A helical leucine, with a run of acidic side chains nearby, marks this site on CbiX, a cobalamin biosynthesis protein from Betaproteobacteria. Facing it is a helical minibinder of 69 residues.

Target sequence: MNAILFFCHGSRDPQWRVPFEQILADFRSMHVTKLAELAFLEFMTPEFDPAVESLITQGATSIRVIPLFLAQGAHTRRDLGDLLEAASLTHPNVRFSVAPAIGEIDSIRSAISSWVAGQV

Starting binder: QHARAEAEAEARKAEILRYLRRLLGDSRDYREIERLANRMEPRNFVRLYEGLRRRGVSPEEMGERLERQ

The predicted pose of the binder on its target:
Amino acid sequence: MNAILFFCHGSRDPQWRVPFEQILADFRSMHVTKLAELAFLEFMTPEFDPAVESLITQGATSIRVIPLFLAQGAHTRRDLGDLLEAASLTHPNVRFSVAPAIGEIDSIRSAISSWVAGQV
Amino acid sequence: QHARAEAEAEARKAEILRYLRRLLGDSRDYREIERLANRMEPRNFVRLYEGLRRRGVSPEEMGERLERQ
């Protein structure tokens, strides 16, 4: 079964998670046959590994990670790469893949520009 | 504190690799694990290795999983 794992930074501010939880909720409501979870790099639960294990318990055999980043630095790229490689070694019967960060997606940048145009 | 933690992780990584070299020799399994250790942040490698060992994954099986990637 194919699964989506949304992945983002966490924060010590509990309000931080709200827009990410809304992204997950919107995806689930529009795509009821797909497994999806949200994980945080730090400070908030679930973190990456517990979220992966939850999806596997739900029957995932393929997990595609969606980095919810506008920009991604070298440190974050390396940490995500290490997390993915570790997950693949820990769960050898599950396929892992990663999408480009959402800020790298043309249609996402266009949507931002369209919304911003309405603010002037 | 970051420098100390990094040094501790580097030292632990070195201990693990010395142990594995003794156990596996200069085998393909050892070389695969060594390559993994050198491309990961040391703290992430140590955590992964110790986690796999706690799950009962042998060093030979770690090497085999790496070969299949």

Every structure and binding outcome here is a computed prediction, not a measurement. That target leucine is Leu89, and the acidic run comprises Asp79, Asp82 and Glu85. All mutations are in the binder. Each mutant is compared with the parent, the best design so far, and its mutations carry forward only if it improves on that parent.

Binder Arg39, in helix 2, forms a salt bridge with target Glu85, and Arg43, in helix 3, forms one with target Asp79. Could R39D with R43K cost the binder some of its grip?

Result: Yes, the predicted grip loosens. Both bridges vanish, Asp39 only grazes target Asp82, and binder Leu36 loses target Leu89. Placing an acid against an acidic surface is a plausible cause, though the two mutations are not separated.

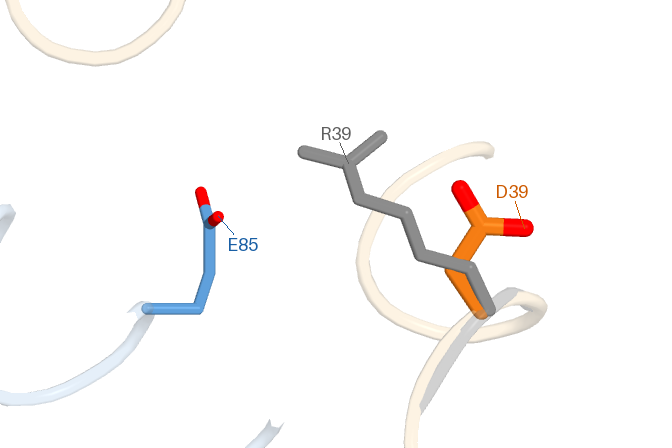
R39D beside target Glu85, with the old side chain in gray, the new one in orange and the target in blue. These views use one predicted model apiece and draw its polar contacts as dashes; only those that persist from model to model count as bonds in the text.

Binder Leu48, in helix 3, rests on target Ala86, while Leu66, in helix 4, rests on target Leu89. What is the expected binding outcome of L48A with L66E?

Result: Probably diminished binding. Ala48 scarcely reaches Ala86, and Glu66 sits near the like charge of target Glu85. Lost packing and repulsion may together outweigh a new hydrogen bond from binder Asn44 to target Asp79.

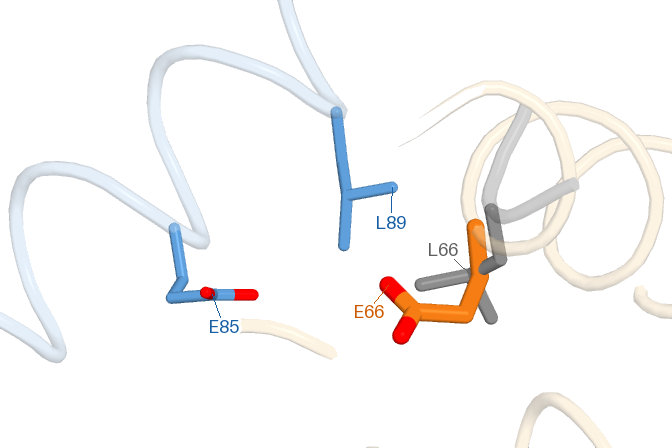
L66E with target Glu85 and Leu89.

In helix 2, binder Leu36 lies against target Glu85 and Leu89. In helix 3, Arg55 pairs with target Glu53 and touches Thr90. Is the L36I, R55Y mutant predicted to bind more strongly?

Result: No, it appears to bind far more weakly. No reliable bound arrangement emerges, so new contacts are unknown. Tyrosine cannot keep the salt bridge, and isoleucine branches closer to the backbone than leucine; either could matter.

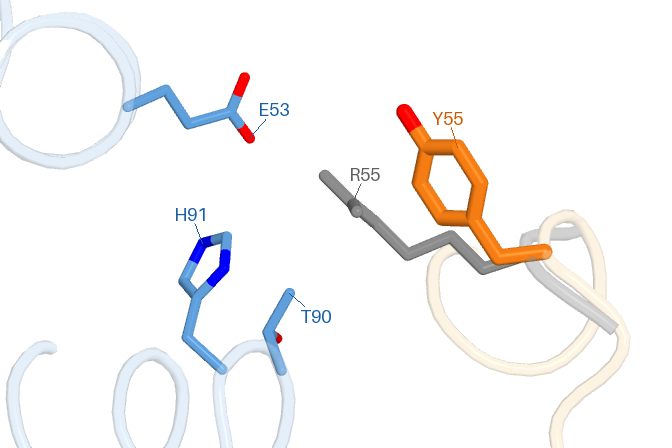
R55Y overlaid on the parent's pose, with target Glu53, Thr90 and His91.

Could L36D alone, at the binder leucine touching target Glu85 and Leu89, cost some grip?

Result: Yes, the modelled grip loosens sharply, and the binder's placement becomes uncertain. Aspartate would bring a negative charge toward Glu85 and offer Leu89 little nonpolar surface, which likely explains the loss.

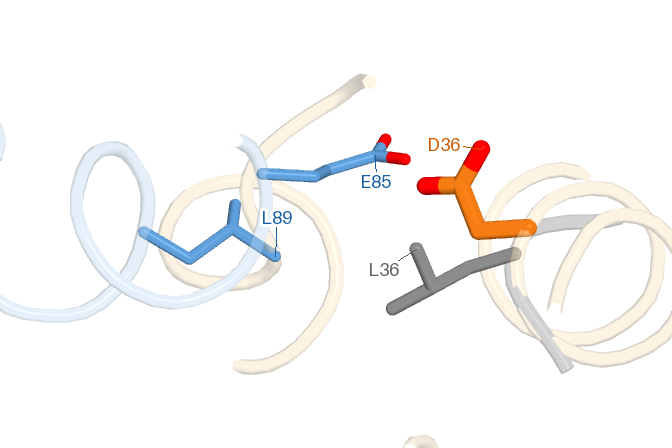
L36D overlaid on the parent's pose, with target Glu85 and Leu89.

Binder Asn44, in helix 3, sits against target Asp82 and hydrogen-bonds to it. What is the expected outcome of N44A?

Result: Probably much diminished binding, with no dependable model of the complex. Alanine's methyl group cannot hydrogen-bond and fills less space, suggesting that this position needs enough side chain to reach the target.

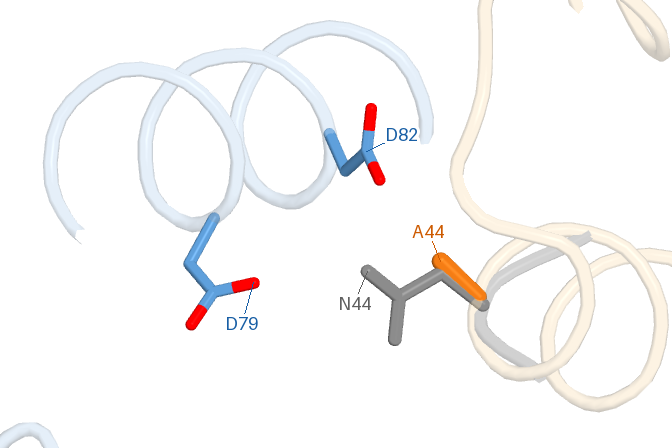
N44A overlaid on the parent's pose, with target Asp79 and Asp82.

Binder Arg65, in helix 4, hydrogen-bonds to the backbone of target Leu89 and touches both Leu89 and Pro92. The binder's terminal Gln69 also meets Leu89. Is the R65Y, Q69W mutant predicted to bind more strongly?

Result: No, it appears far weaker and cannot be placed with confidence. The rings may crowd this end of the site, or arginine's hydrogen bond may be missed.

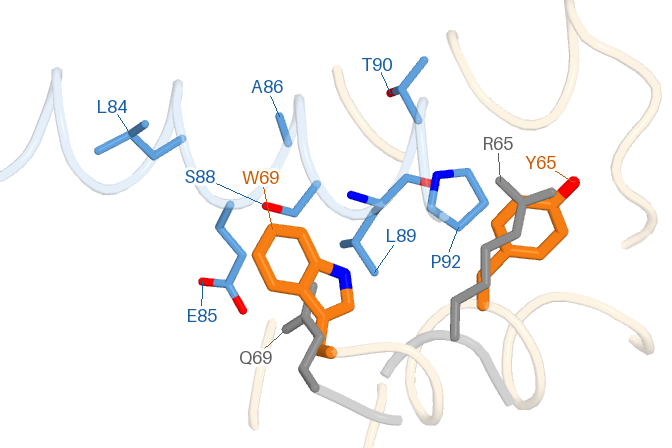
R65Y and Q69W overlaid on the parent's pose, near target Ser88, Leu89 and Pro92.

Binder Arg39 pairs with target Glu85, and Leu52, in helix 3, covers target Leu89 and Thr90. Could R39Y with L52F weaken the binder's hold?

Result: Yes, the predicted hold weakens greatly, leaving no trustworthy contacts to read. Tyrosine removes a positive charge facing an acid, and phenylalanine may be too bulky for the leucine's space.

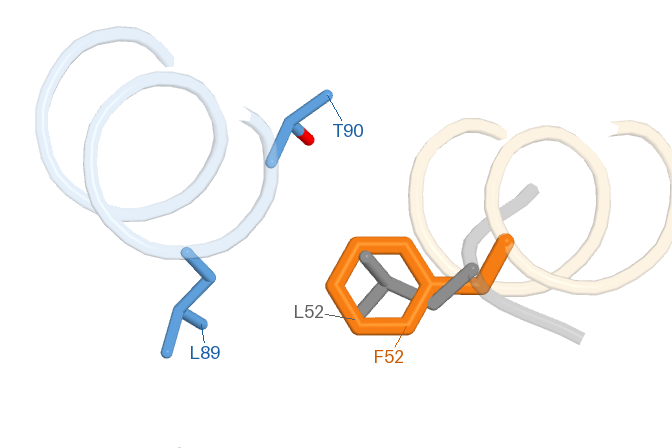
L52F with target Leu89 and Thr90.

Binder Leu48 and Leu66 contact target Ala86 and Leu89, respectively. What should be expected of L48M with L66F?

Result: Probably diminished binding. Met48 reaches both target residues, Phe66 keeps Leu89, and binder Asn44 gains a hydrogen bond to target Asp79, while binder Leu36 loses Leu89. These contacts do not clearly explain the decline.

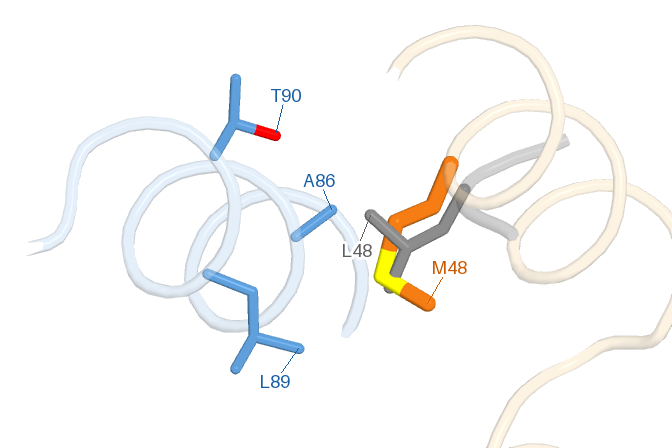
L48M with target Ala86, Leu89 and Thr90.

Glu41, in a binder loop, lies along target Arg78, forms a salt bridge with it, and makes a backbone hydrogen bond to target Asp82. Is the E41T mutant predicted to bind more strongly?

Result: No, it appears to bind far more weakly, and its position on the target is unresolved. Threonine, short and branched near the backbone, may fail to reach Arg78 or may distort the loop.

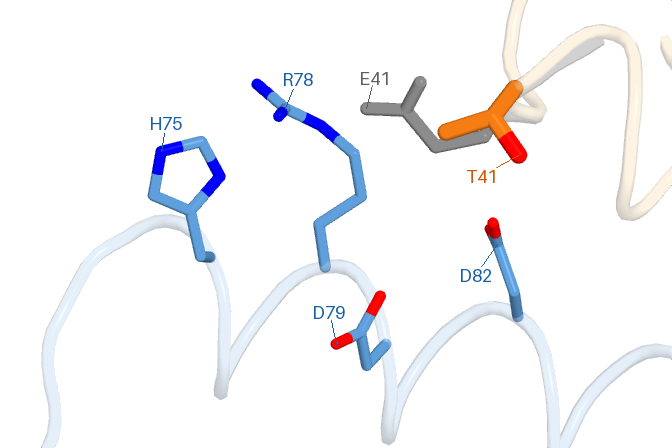
E41T with target His75, Arg78, Asp79 and Asp82.

Could L36N, which puts a neutral amide where the binder's leucine meets target Glu85 and Leu89, cost some grip?

Result: Yes, the computed grip loosens greatly, with no convincing docked structure. Since asparagine is uncharged, repulsion cannot be the whole story at this position. Losing leucine's nonpolar packing is the likelier common cause.

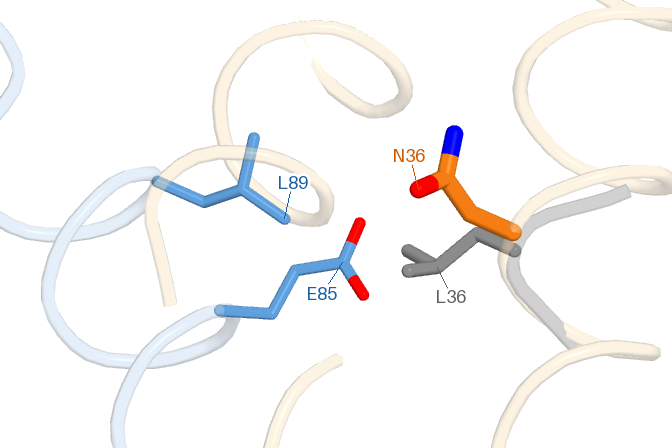
L36N overlaid on the parent's pose, with target Glu85 and Leu89.

Binder Glu41 engages target Arg78 and Asp82, and binder Leu66 touches target Leu89. What is the expected outcome of E41Y with L66F?

Result: Probably unchanged binding, so the parent stays. Tyr41 lies against target Arg78 and Asp79, hydrogen-bonds to His75 and keeps the backbone bond to Asp82. Phe66 still touches Leu89, a contact that binder Leu48 gains and Leu36 loses, and binder Asn44 bonds to target Asp79. The Arg78 salt bridge seems replaceable when other contacts compensate.

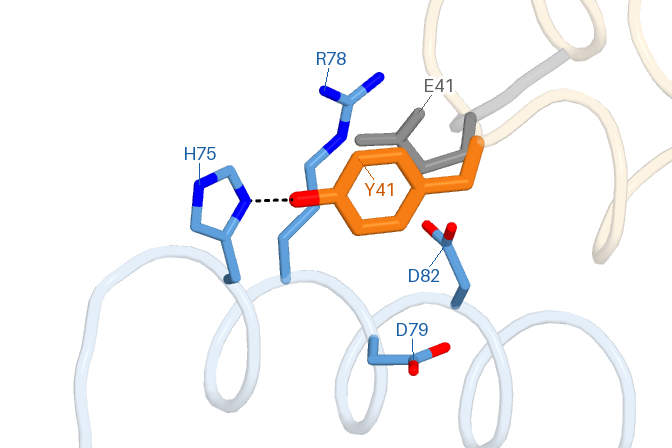
E41Y with target His75, Arg78, Asp79 and Asp82.

The binder's loop residue Met40 leans on target Asp82, the hydrogen-bond partner of binder Asn44. Is the M40Y, N44Y mutant predicted to bind more strongly?

Result: No, it appears far weaker, and its bound geometry is uncertain. Two rings around one aspartate may be too crowded, but this pair cannot show how either tyrosine behaves alone.

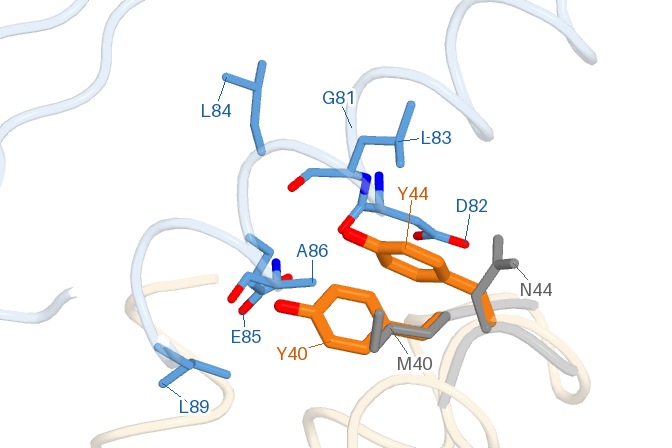
M40Y and N44Y overlaid on the parent's pose, near target Asp82, Leu83 and Glu85.

Could L48F with L66Q, replacing the binder leucines on target Ala86 and Leu89, loosen the grip?

Result: Yes, the predicted grip is far looser, with no reliable placement. Phenylalanine may overfill the space above Ala86, while glutamine gives Leu89 a polar neighbour. Their separate effects are unknown.

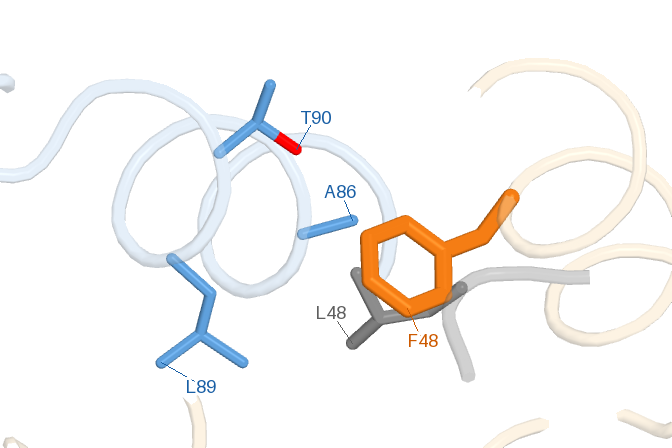
L48F with target Ala86, Leu89 and Thr90.

Binder Leu52 contacts target Leu89 and Thr90, while binder Arg55 touches Thr90 and bridges to target Glu53. What is the expected outcome of L52F with R55M?

Result: Probably much diminished binding, and the complex is too uncertain to inspect. Methionine cannot form the salt bridge. Both mutants containing Phe52 fare badly, as do both lacking Arg55, but neither change is tested alone.

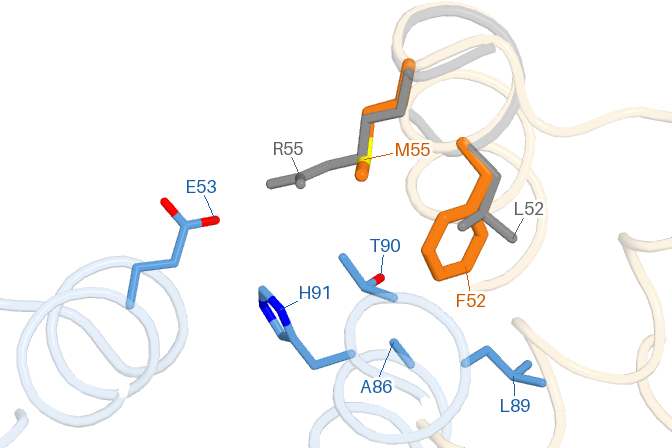
L52F and R55M overlaid on the parent's pose, near target Glu53, Leu89 and Thr90.

Binder Glu41 and Arg43 form salt bridges with target Arg78 and Asp79, respectively. Is the E41Q, R43K mutant predicted to bind more strongly?

Result: Yes, it appears to bind more strongly and becomes the parent. Gln41 keeps the packing against Arg78 and the backbone bond to target Asp82, and adds a hydrogen bond to Asp79. Lys43 makes no lasting contact. Both salt bridges are gone, but a neutral amide with glutamate's reach may suit these aspartates better. The gain belongs to the pair, since neither mutation is isolated.

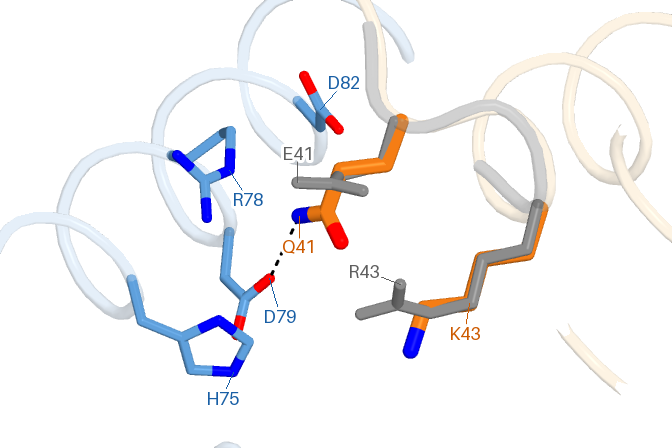
E41Q and R43K with target His75, Arg78, Asp79 and Asp82.

Binder Arg47, in helix 3, has no consistent target contact in this parent, and Leu66 touches target Leu89. Could R47D with L66M cost some grip?

Result: Yes, the modelled grip loosens sharply, and no clear binding position emerges. The parent's contacts do not explain so large a loss. An added acid may be repelled by the acidic site from a distance, though methionine could also contribute.

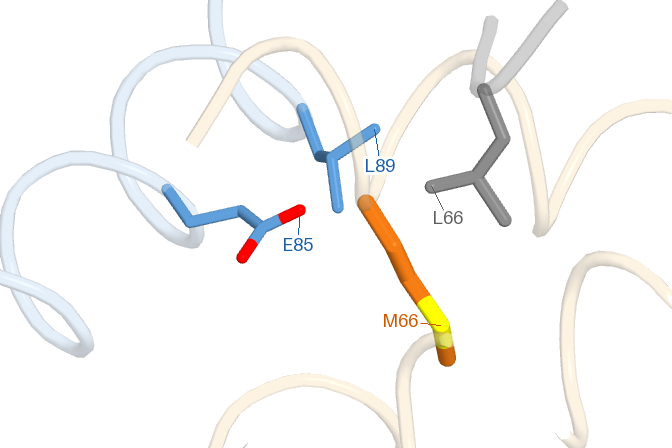
L66M overlaid on the parent's pose, with target Glu85 and Leu89.

Binder Gly51, in helix 3, has no regular partner on the target, while Leu66 rests on target Leu89. What is the expected outcome of G51N with L66I?

Result: Probably improved binding, and both mutations join the parent. Asn51 just brushes target Thr90, and Ile66 keeps Leu89. With contacts so similar, the reason is unclear: replacing flexible glycine may steady the helix, or isoleucine may fit better.

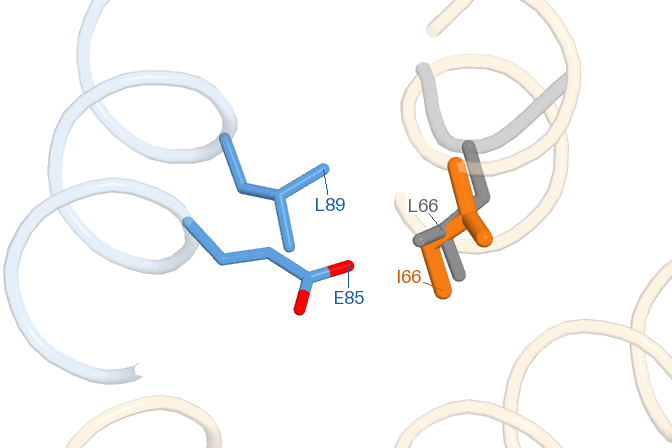
L66I with target Glu85 and Leu89.

Binder Leu36 still lies against target Glu85 and Leu89. Is L36D predicted to strengthen binding in this updated parent?

Result: No, the mutant appears to bind far more weakly. This time the model shows Asp36 against Glu85, their negative charges close, and out of contact with Leu89. Binder Met40, Gln41 and Leu48 gain contacts with target Glu85, Asp82 and Leu89, respectively, but these apparently cannot offset the repulsion and lost packing.

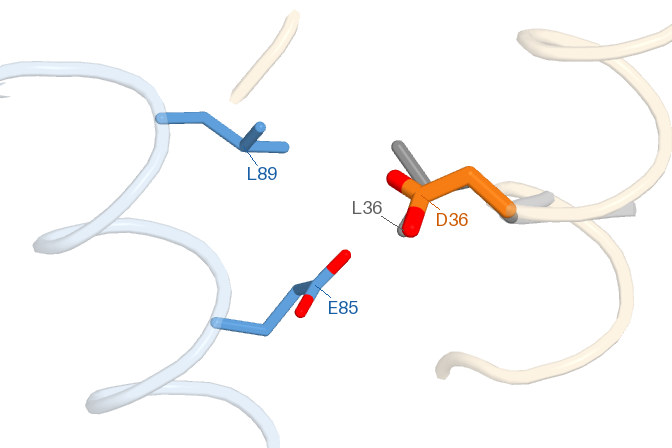
L36D with target Glu85 and Leu89.

Binder Asn44 still touches and hydrogen-bonds to target Asp82. Could N44Y on its own cost some grip?

Result: No, the predicted grip tightens, and the mutation is kept. Tyr44 gives up the hydrogen bond but spreads across target Asp79, Asp82 and Leu83. Binder Met40 also gains target Glu85, binder Leu48 gains target Leu89, and binder Gln41 adds a hydrogen bond to Asp82. Broader coverage is a likely reason, consistent with alanine's poor showing here. The earlier loss with two tyrosines may therefore reflect M40Y, the combination or the different parent.

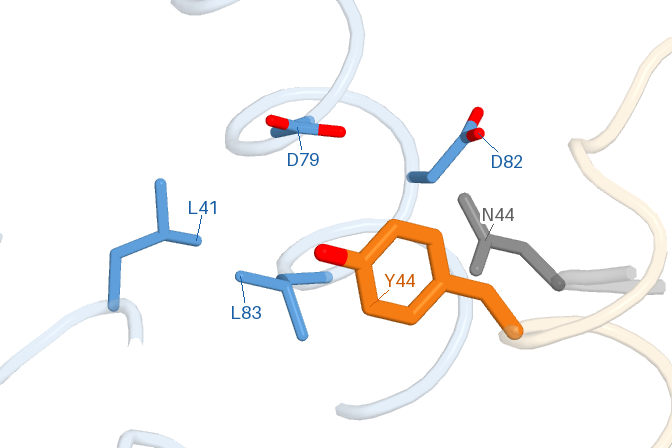
N44Y with target Leu41, Asp79, Asp82 and Leu83.

The best design overall carries E41Q, R43K, N44Y, G51N and L66I. It is predicted to bind far better than the starting binder, with a confidently modelled interface.

Final binder: QHARAEAEAEARKAEILRYLRRLLGDSRDYREIERLANRMQPKYFVRLYENLRRRGVSPEEMGERIERQ

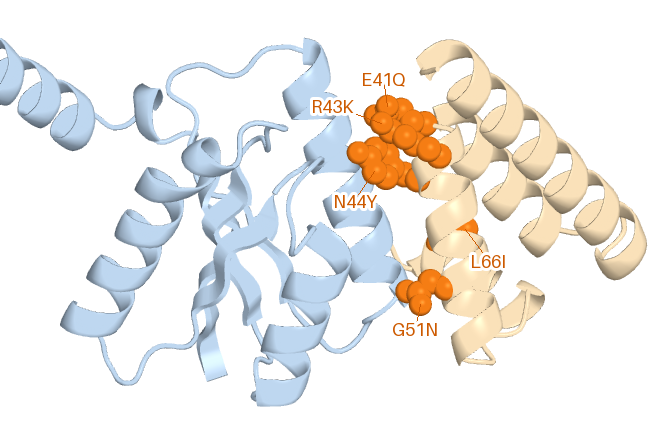
The whole final complex, with the target pale blue, the binder pale orange and the side chains that differ from the start as orange spheres.

Against this target, the predictions favor nonpolar packing around Ala86, Leu89 and Thr90, supplied by binder Leu36, Leu48, Leu52 and Ile66, with Arg65 and Gln69 also closing around Leu89. The evidence is clearest for Leu36, where aspartate or asparagine alone sharply reduces predicted binding.

Near target Arg78, Asp79 and Asp82, they favor side chains with reach: a long, neutral hydrogen-bonding residue such as glutamine at binder position 41, and a broad ring such as tyrosine at 44, with Met40 retained. Positive charges complete the final model, where binder Arg39, Arg47 and Arg55 pair with target Glu85, Asp49 and Glu53, respectively. The original salt bridges at binder positions 41 and 43 appear dispensable.

The predictions argue against new acids facing this acidic surface and against short side chains at binder positions 41 and 44. Aromatic rings at 39, 40, 48, 52, 55, 65 and 69 also accompany large predicted losses, though each comes with a second mutation, so that warning is less certain.